Scientist: How does a small helical binder grip a site that mixes exposed greasy side chains, a loop of polar backbone groups and scattered charges? The target is the Fe-S cluster assembly iron-binding protein IscA from Aneurinibacillus migulanus.

Target: MNITVTEMAAAELEKIFVPDDMALRIDAELAGCCTWTLTVKIIPDELRRNDTVILKENMWFYIDHFTKKYIGEEIVLDFDSSTGYTLSNTDNIFICIT

Starting binder: SDLYEELKKFGPLAQMVYDFFEDFAEDYKDDDEDEEEIEEDLRKLITMFAEKLEKNGEDKAAEFFKENPEEIIEYFMEKIQ

Predicted complex (target, then binder):
Amino acid sequence: MNITVTEMAAAELEKIFVPDDMALRIDAELAGCCTWTLTVKIIPDELRRNDTVILKENMWFYIDHFTKKYIGEEIVLDFDSSTGYTLSNTDNIFICIT
Amino acid sequence: SDLYEELKKFGPLAQMVYDFFEDFAEDYKDDDEDEEEIEEDLRKLITMFAEKLEKNGEDKAAEFFKENPEEIIEYFMEKIQ
């Protein structure tokens, strides 16, 4: 799995407080109360069994197998002030919630 | 028994959850993924849908998912094969 973290995303991710024993989890989950579709979020979390662990831009990322299968093996994490965080692969763009 | 027929009894939201699981399981049929990884992913799905069903007032369906994870996993593992 490869993550490209853009300069804009790296700068914004530095603003997230991450405890010393945690990293940034990229996680797919069911969105909101009224929708039945998967969305992606980025949150501080501790290491779980079978996580993929990635170091990029001096930040550690944890990704479980389910999320990796959903978002794919080649992803770009970007940030724009109008849309917020986005995560994209060859076929899809995901709006991320923090 | 047939998991679809069990979930059908709880109403349209539970039927939609079954359809989501079935579509998700199709993604594994042609993959060389480890059985343990597939089971872990299905367990995550069961947990997420149980919580979502509960938040939507579908307490009986949510309880079914919470109390029968191994049966649901075995069902979809067979469909993946």

Colleague: Every effect on binding described here comes from a computed interface score rather than a measurement. The starting binder, our first reference, uses helices 2 and 3 to cover the target's L30, W36, L38 and F66, while its acidic residues meet the target's H65 and K69. Swaps are always in the binder, and the residues they touch are the target's.

Scientist: What do L13V, F20P and M48V do? In helix 2, L13 touches W36 and F20 touches L38. In helix 3, M48 lies against E29, L30, L38 and F66.

Colleague: The design is far inferior by the score, with no reliable placement on the target. Proline probably disrupts helix 2, though both valines also shorten the binder's reach.

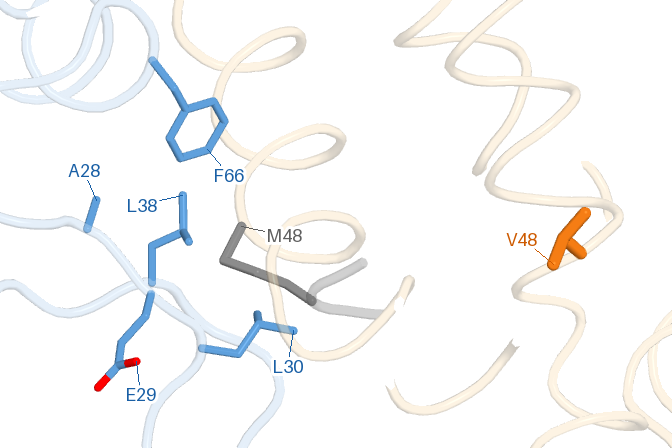
M48V overlaid on the reference pose near target L30, L38 and F66, with the old side chain gray, the new one orange and target residues blue. Dashes in these pictures mark polar contacts in a single prediction; the description keeps to bonds found in a majority of the models.

Scientist: And E33F, E40Q and K52R? Loop residue E33 pairs with H65 and K69. In helix 3, E40 hydrogen-bonds to N50, and K52 to the backbone of A31, G32 and T35.

Colleague: The predicted effect is negative, and the binder sits differently. F33 rests on N50, Q40 has no lasting partner, and R52 only grazes Y70. Losing several polar anchors together may explain the move.

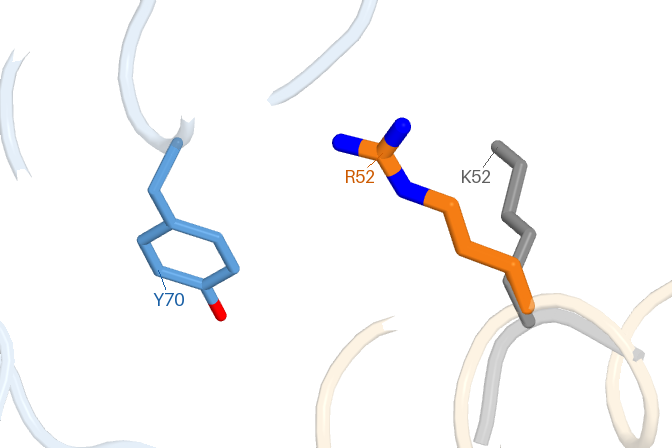
K52R near target Y70, with the old binder overlaid on the new pose.

Scientist: What about F20Y, E40D and F49L? F20 meets L38, E40 meets N50, and F49 in helix 3 covers L30 and W36.

Colleague: The modelled interface deteriorates sharply, leaving no dependable pose. Each swap looks conservative, and their effects cannot be separated.

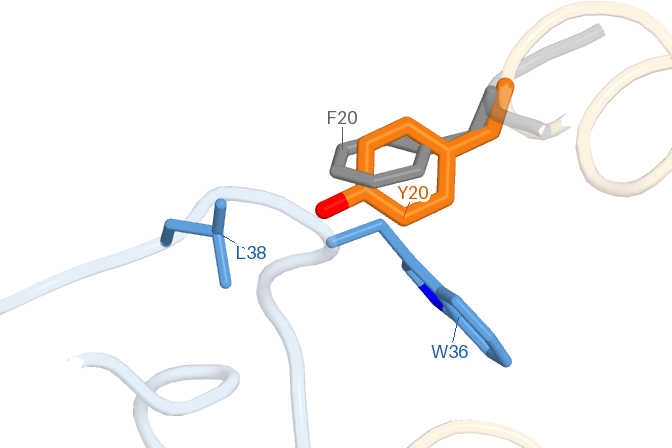
F20Y on the reference pose, beside target W36 and L38.

Scientist: Take F24T, E40R and K52M. F24 leans on F66, E40 bonds to N50, and K52 bonds to the target's loop backbone.

Colleague: That is much inferior by the score, and its placement is uncertain. Methionine cannot donate lysine's hydrogen bonds and threonine covers less than phenylalanine, so both may contribute.

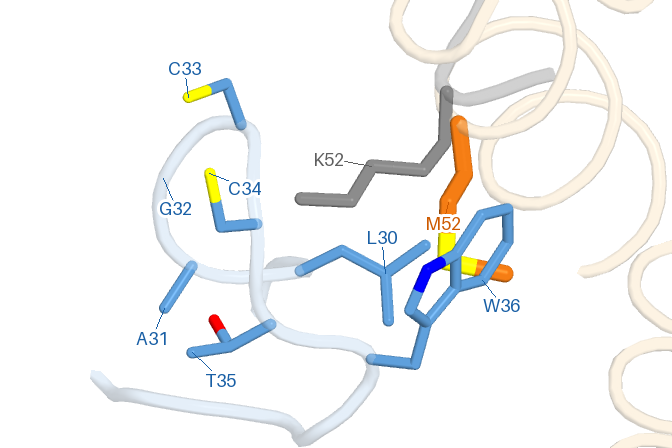
K52M on the reference pose, along target residues L30 to W36.

Scientist: How about F20W, E37D and K44R? F20 touches L38 and E37 touches H65, while K44 in helix 3 forms salt bridges with the target's D27 and D64.

Colleague: The predicted effect is strongly negative, with no trustworthy pose. All the charges are preserved, which suggests a problem of size or shape.

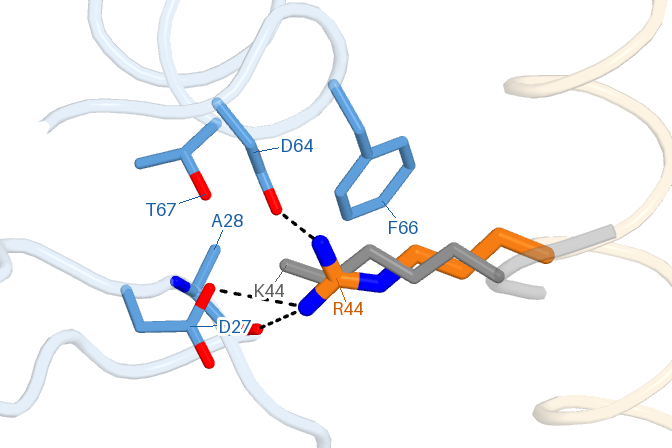
K44R among target D27, A28, D64 and F66.

Scientist: And D27Y, M48I and N56W? The binder's D27 has a backbone hydrogen bond with K69, M48 contacts the patch around L30, and N56 bonds to the backbone of C33.

Colleague: The modelled interface deteriorates greatly, and no clear arrangement emerges. Added aromatic bulk or isoleucine's branching could be responsible.

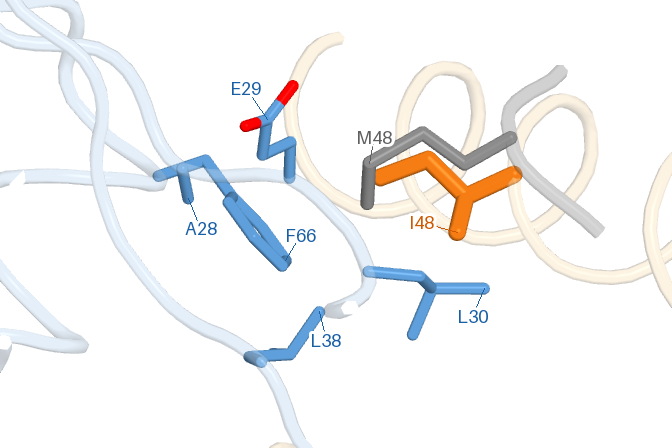
M48I beside target E29, L30, L38 and F66.

Scientist: What of L13M, E37Y and F49M? L13 touches W36, E37 touches H65, and F49 covers L30 and W36.

Colleague: This design is superior by the score and becomes the reference. Both methionines contact W36, Y37 lies against N50 and H65, and the binder's F20 now also reaches L30 and W36. E33 loses its salt bridge to K69, and N56 its bond to C33. Flexible methionines may let the binder settle around the tryptophan, but the tyrosine could matter as much.

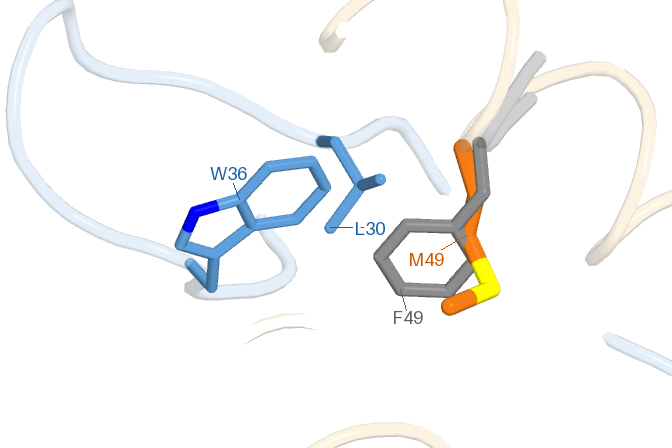
F49M next to target L30 and W36.

Scientist: From there, what do F20W, Y28F and M49R do? F20 spans L30, W36 and L38, Y28 rests on K69, and M49 on W36.

Colleague: The predicted effect is very negative, and the binder finds no convincing position. Arginine would bring a charge into a greasy cluster, which tryptophan may also crowd.

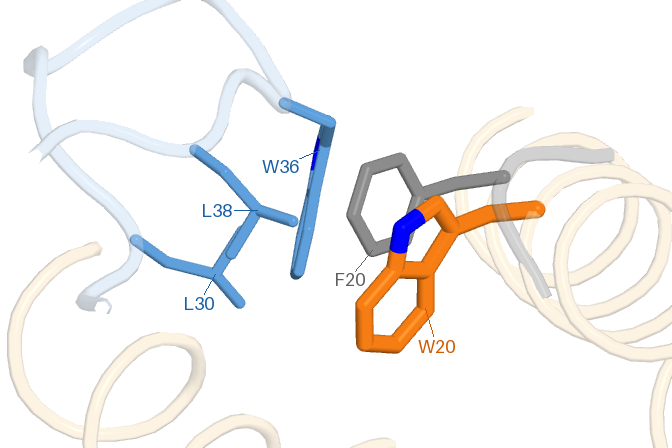
F20W on the reference pose, facing target L30, W36 and L38.

Scientist: Consider E33R, D41E and N56D. E33 and D41 hydrogen-bond to H65, D41 also bonds to the backbone of F66, and N56 just brushes C33 and W36.

Colleague: It is far inferior by the score, without a reliable pose. Reversing one acid's charge and lengthening another plausibly upsets the bonding around H65.

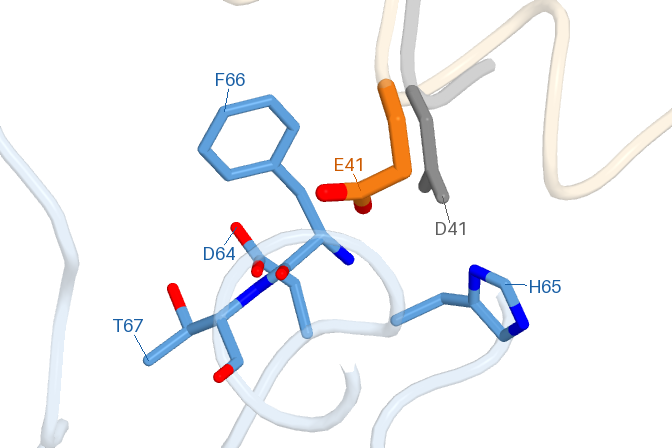
D41E on the reference pose, near target H65 and F66.

Scientist: And F20L, D31Q and K52R? F20 sits in the cluster around W36, loop residue D31 forms a salt bridge with K69, and K52 holds the target's loop backbone.

Colleague: The modelled interface deteriorates severely, and the placement is unresolved. Reduced packing, a lost charge pair and arginine's broader tip are all candidate causes.

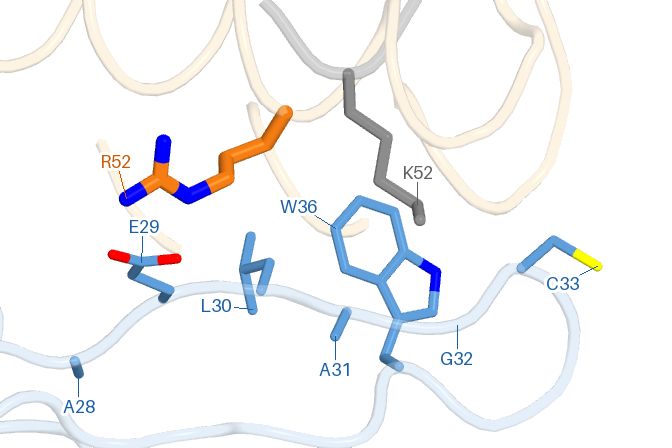
K52R beside target L30, A31, G32 and W36.

Scientist: Suppose F20L comes with D31V and N56F instead. F20 and D31 have those same partners, and N56 lightly touches C33 and W36.

Colleague: The predicted effect is negative. The binder adopts another pose, where L20 and F56 lack steady partners and V31 merely skims N50. The original pose may depend on the ring at 20, the salt bridge at 31, or both.

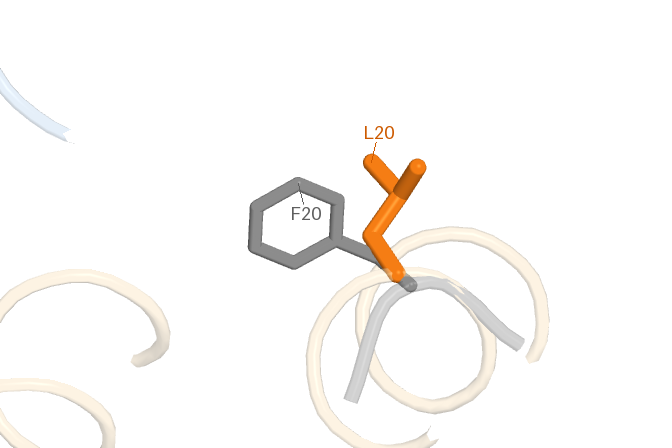
F20L with the old binder overlaid on the new pose, and no target residue near enough to draw.

Scientist: What about E33I, E40K and M48N? E33 bonds to H65, E40 to N50, and M48 contacts E29, L30, L38 and F66.

Colleague: The design is greatly inferior by the score, with no credible pose. Removing two hydrogen-bonding acids may be costly, and asparagine may be too short at 48.

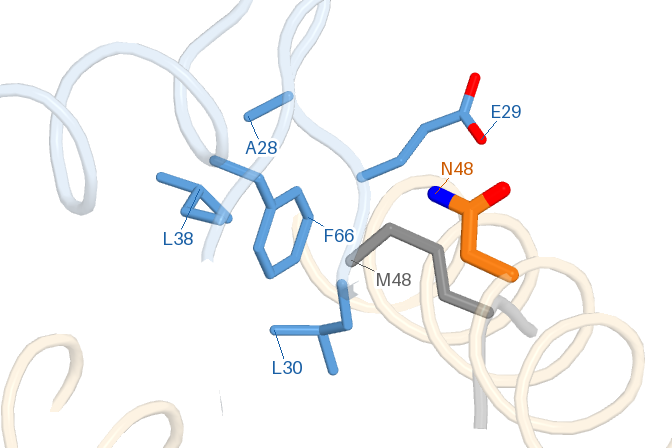
M48N near target E29, L30, L38 and F66.

Scientist: And V17A, M48Q and E78A? V17 in helix 2 touches W36, M48 covers that same patch, and E78 in helix 5 has no steady target contact.

Colleague: The modelled interface improves, making this the reference. Q48 lies against E29 and L30 and hydrogen-bonds to the L30 backbone. A17 still touches W36, A78 stays uninvolved, and the binder's M13 gains a backbone hydrogen bond with W36. Glutamine offers roughly methionine's reach with a polar tip, which may suit this spot better than the shorter valine, isoleucine or asparagine. None of those swaps occurs alone, however.

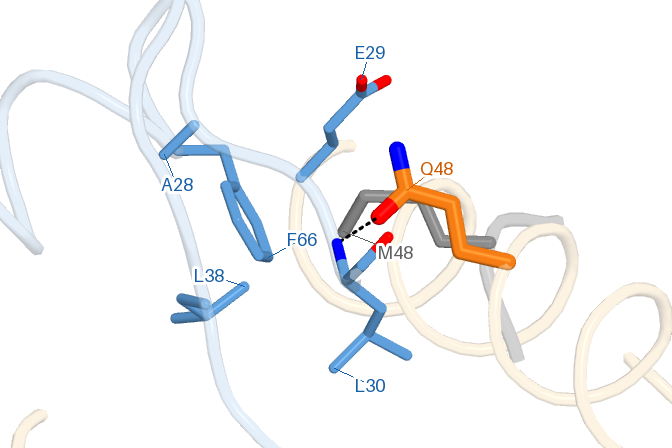
M48Q with target E29, L30, L38 and F66.

Scientist: What follows from M16A, F20E and K52T? M16 in helix 2 touches W36, F20 spans L30, W36 and L38, and K52 bonds to the backbone of A31, G32 and T35.

Colleague: It is inferior by the score. A16 hardly reaches W36, E20 keeps L30 and bonds to Y70, and T52 touches the loop without lysine's hydrogen bonds. Thinner cover over W36 is a likely cost.

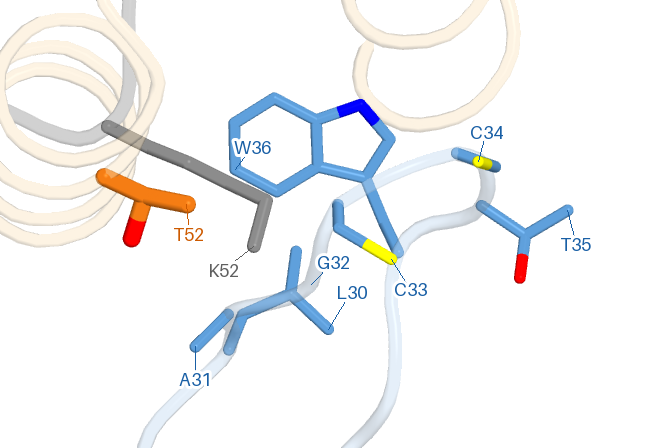
K52T along target residues L30 to W36.

Scientist: And K52T with Q15A and D34S? K52 holds that loop, whereas Q15 in helix 2 and D34 in the binder's loop have no regular target partners.

Colleague: The predicted effect is negative. T52 touches only W36, and A15 and S34 make no lasting contact. M16 loses W36, and N56 loses the bond to C33 that the reference has regained. A looser hold on the target's loop may be the reason.

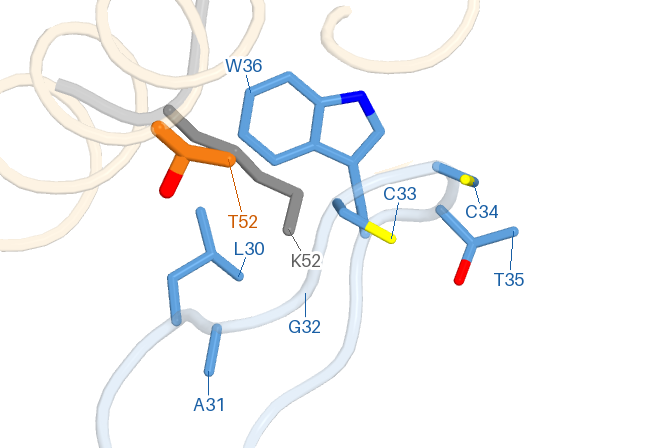
K52T near target A31, G32, T35 and W36.

Scientist: What if D34S and K52T come with I46L? I46 is in helix 3, and of the three only K52 steadily contacts the target.

Colleague: The design is about level by the score, so the reference stays. T52 touches G32 and W36, S34 and L46 stay off the target, and N56 again loses its bond to C33. Lysine's backbone bonds therefore seem dispensable in some settings. The contacts do not clearly explain the difference from the previous design, though M16 keeps W36 here.

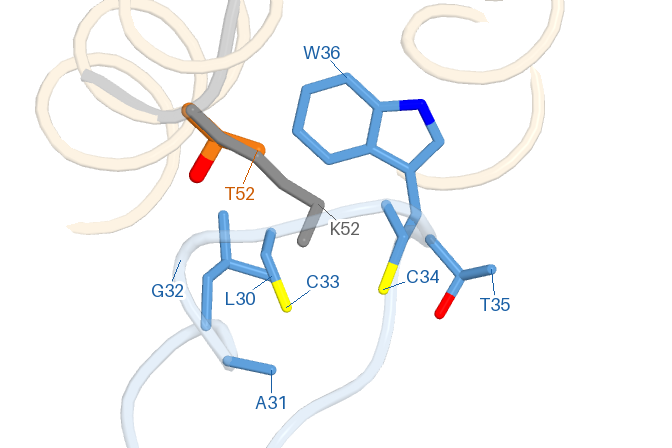
K52T beside target G32, C33 and W36.

Scientist: How do E36R, K44L and L53E fare? Along helix 3, E36 pairs with R49, K44 with the target's D27 and D64, and L53 touches W36.

Colleague: The modelled interface deteriorates drastically, with no dependable pose. The swaps probably break salt bridges, set arginine against arginine and put an acid beside the tryptophan.

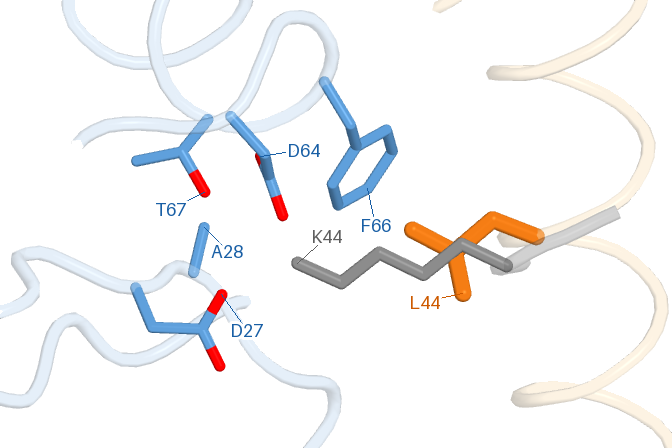
K44L among target D27, A28, D64 and F66.

Scientist: And F20W, E33D and K44M? F20 covers L30, W36 and L38, E33 bonds to H65, and K44 bridges those two target acids.

Colleague: The predicted effect is strongly negative, and the pose shifts. W20 lies against L30, F66 and Y70, D33 has no steady partner, and M44 only brushes R49 and N50. Hydrogen bonds to W36, K69 and N50 also disappear. A larger ring and a missing charge anchor may together displace the binder.

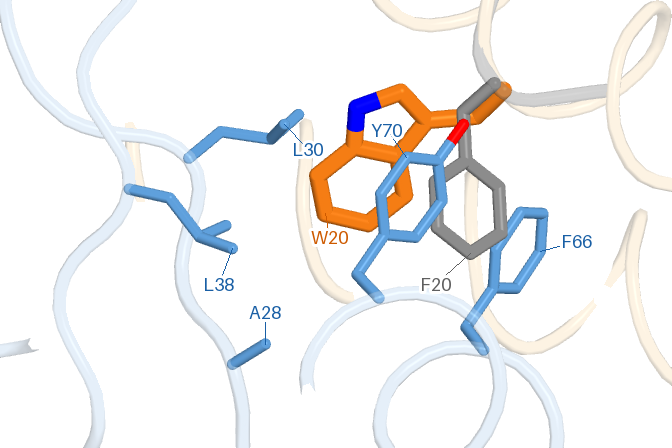
F20W near target L30, F66 and Y70, with the old binder overlaid on the new pose.

Scientist: Which design comes out best overall?

Colleague: The one carrying L13M, V17A, E37Y, M48Q, F49M and E78A. It is far superior to the start by the score, and its interface is confidently predicted.

Its sequence: SDLYEELKKFGPMAQMAYDFFEDFAEDYKDDDEDEEYIEEDLRKLITQMAEKLEKNGEDKAAEFFKENPEEIIEYFMAKIQ

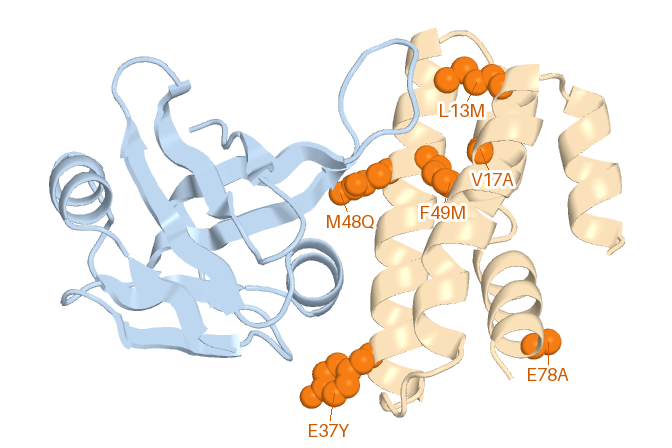
The final complex, with the target pale blue, the binder pale orange and side chains that differ from the start as orange spheres.

Scientist: So what does this target want from a binder?

Colleague: The predictions favor a nonpolar cradle for the target's W36, built from M13, M16, A17, F20, M49 and L53, with F24 and L45 covering the target's F66. They favor phenylalanine at 20, and at 48 a glutamine that reaches the L30 backbone. Lysine at 52 bonds to the target's loop backbone, although threonine is tolerated in one combination.

Around that core, they favor complementary polar groups: K44 between the target's D27 and D64, E33 and D41 at H65 with Y37 alongside, D31 at K69, E36 at R49 and E40 at N50. They disfavor helix proline, charges in the cradle, shorter side chains at 48, and removing or reversing those anchoring charges. Because the swaps come in groups, each preference is an inference about a position within a combination.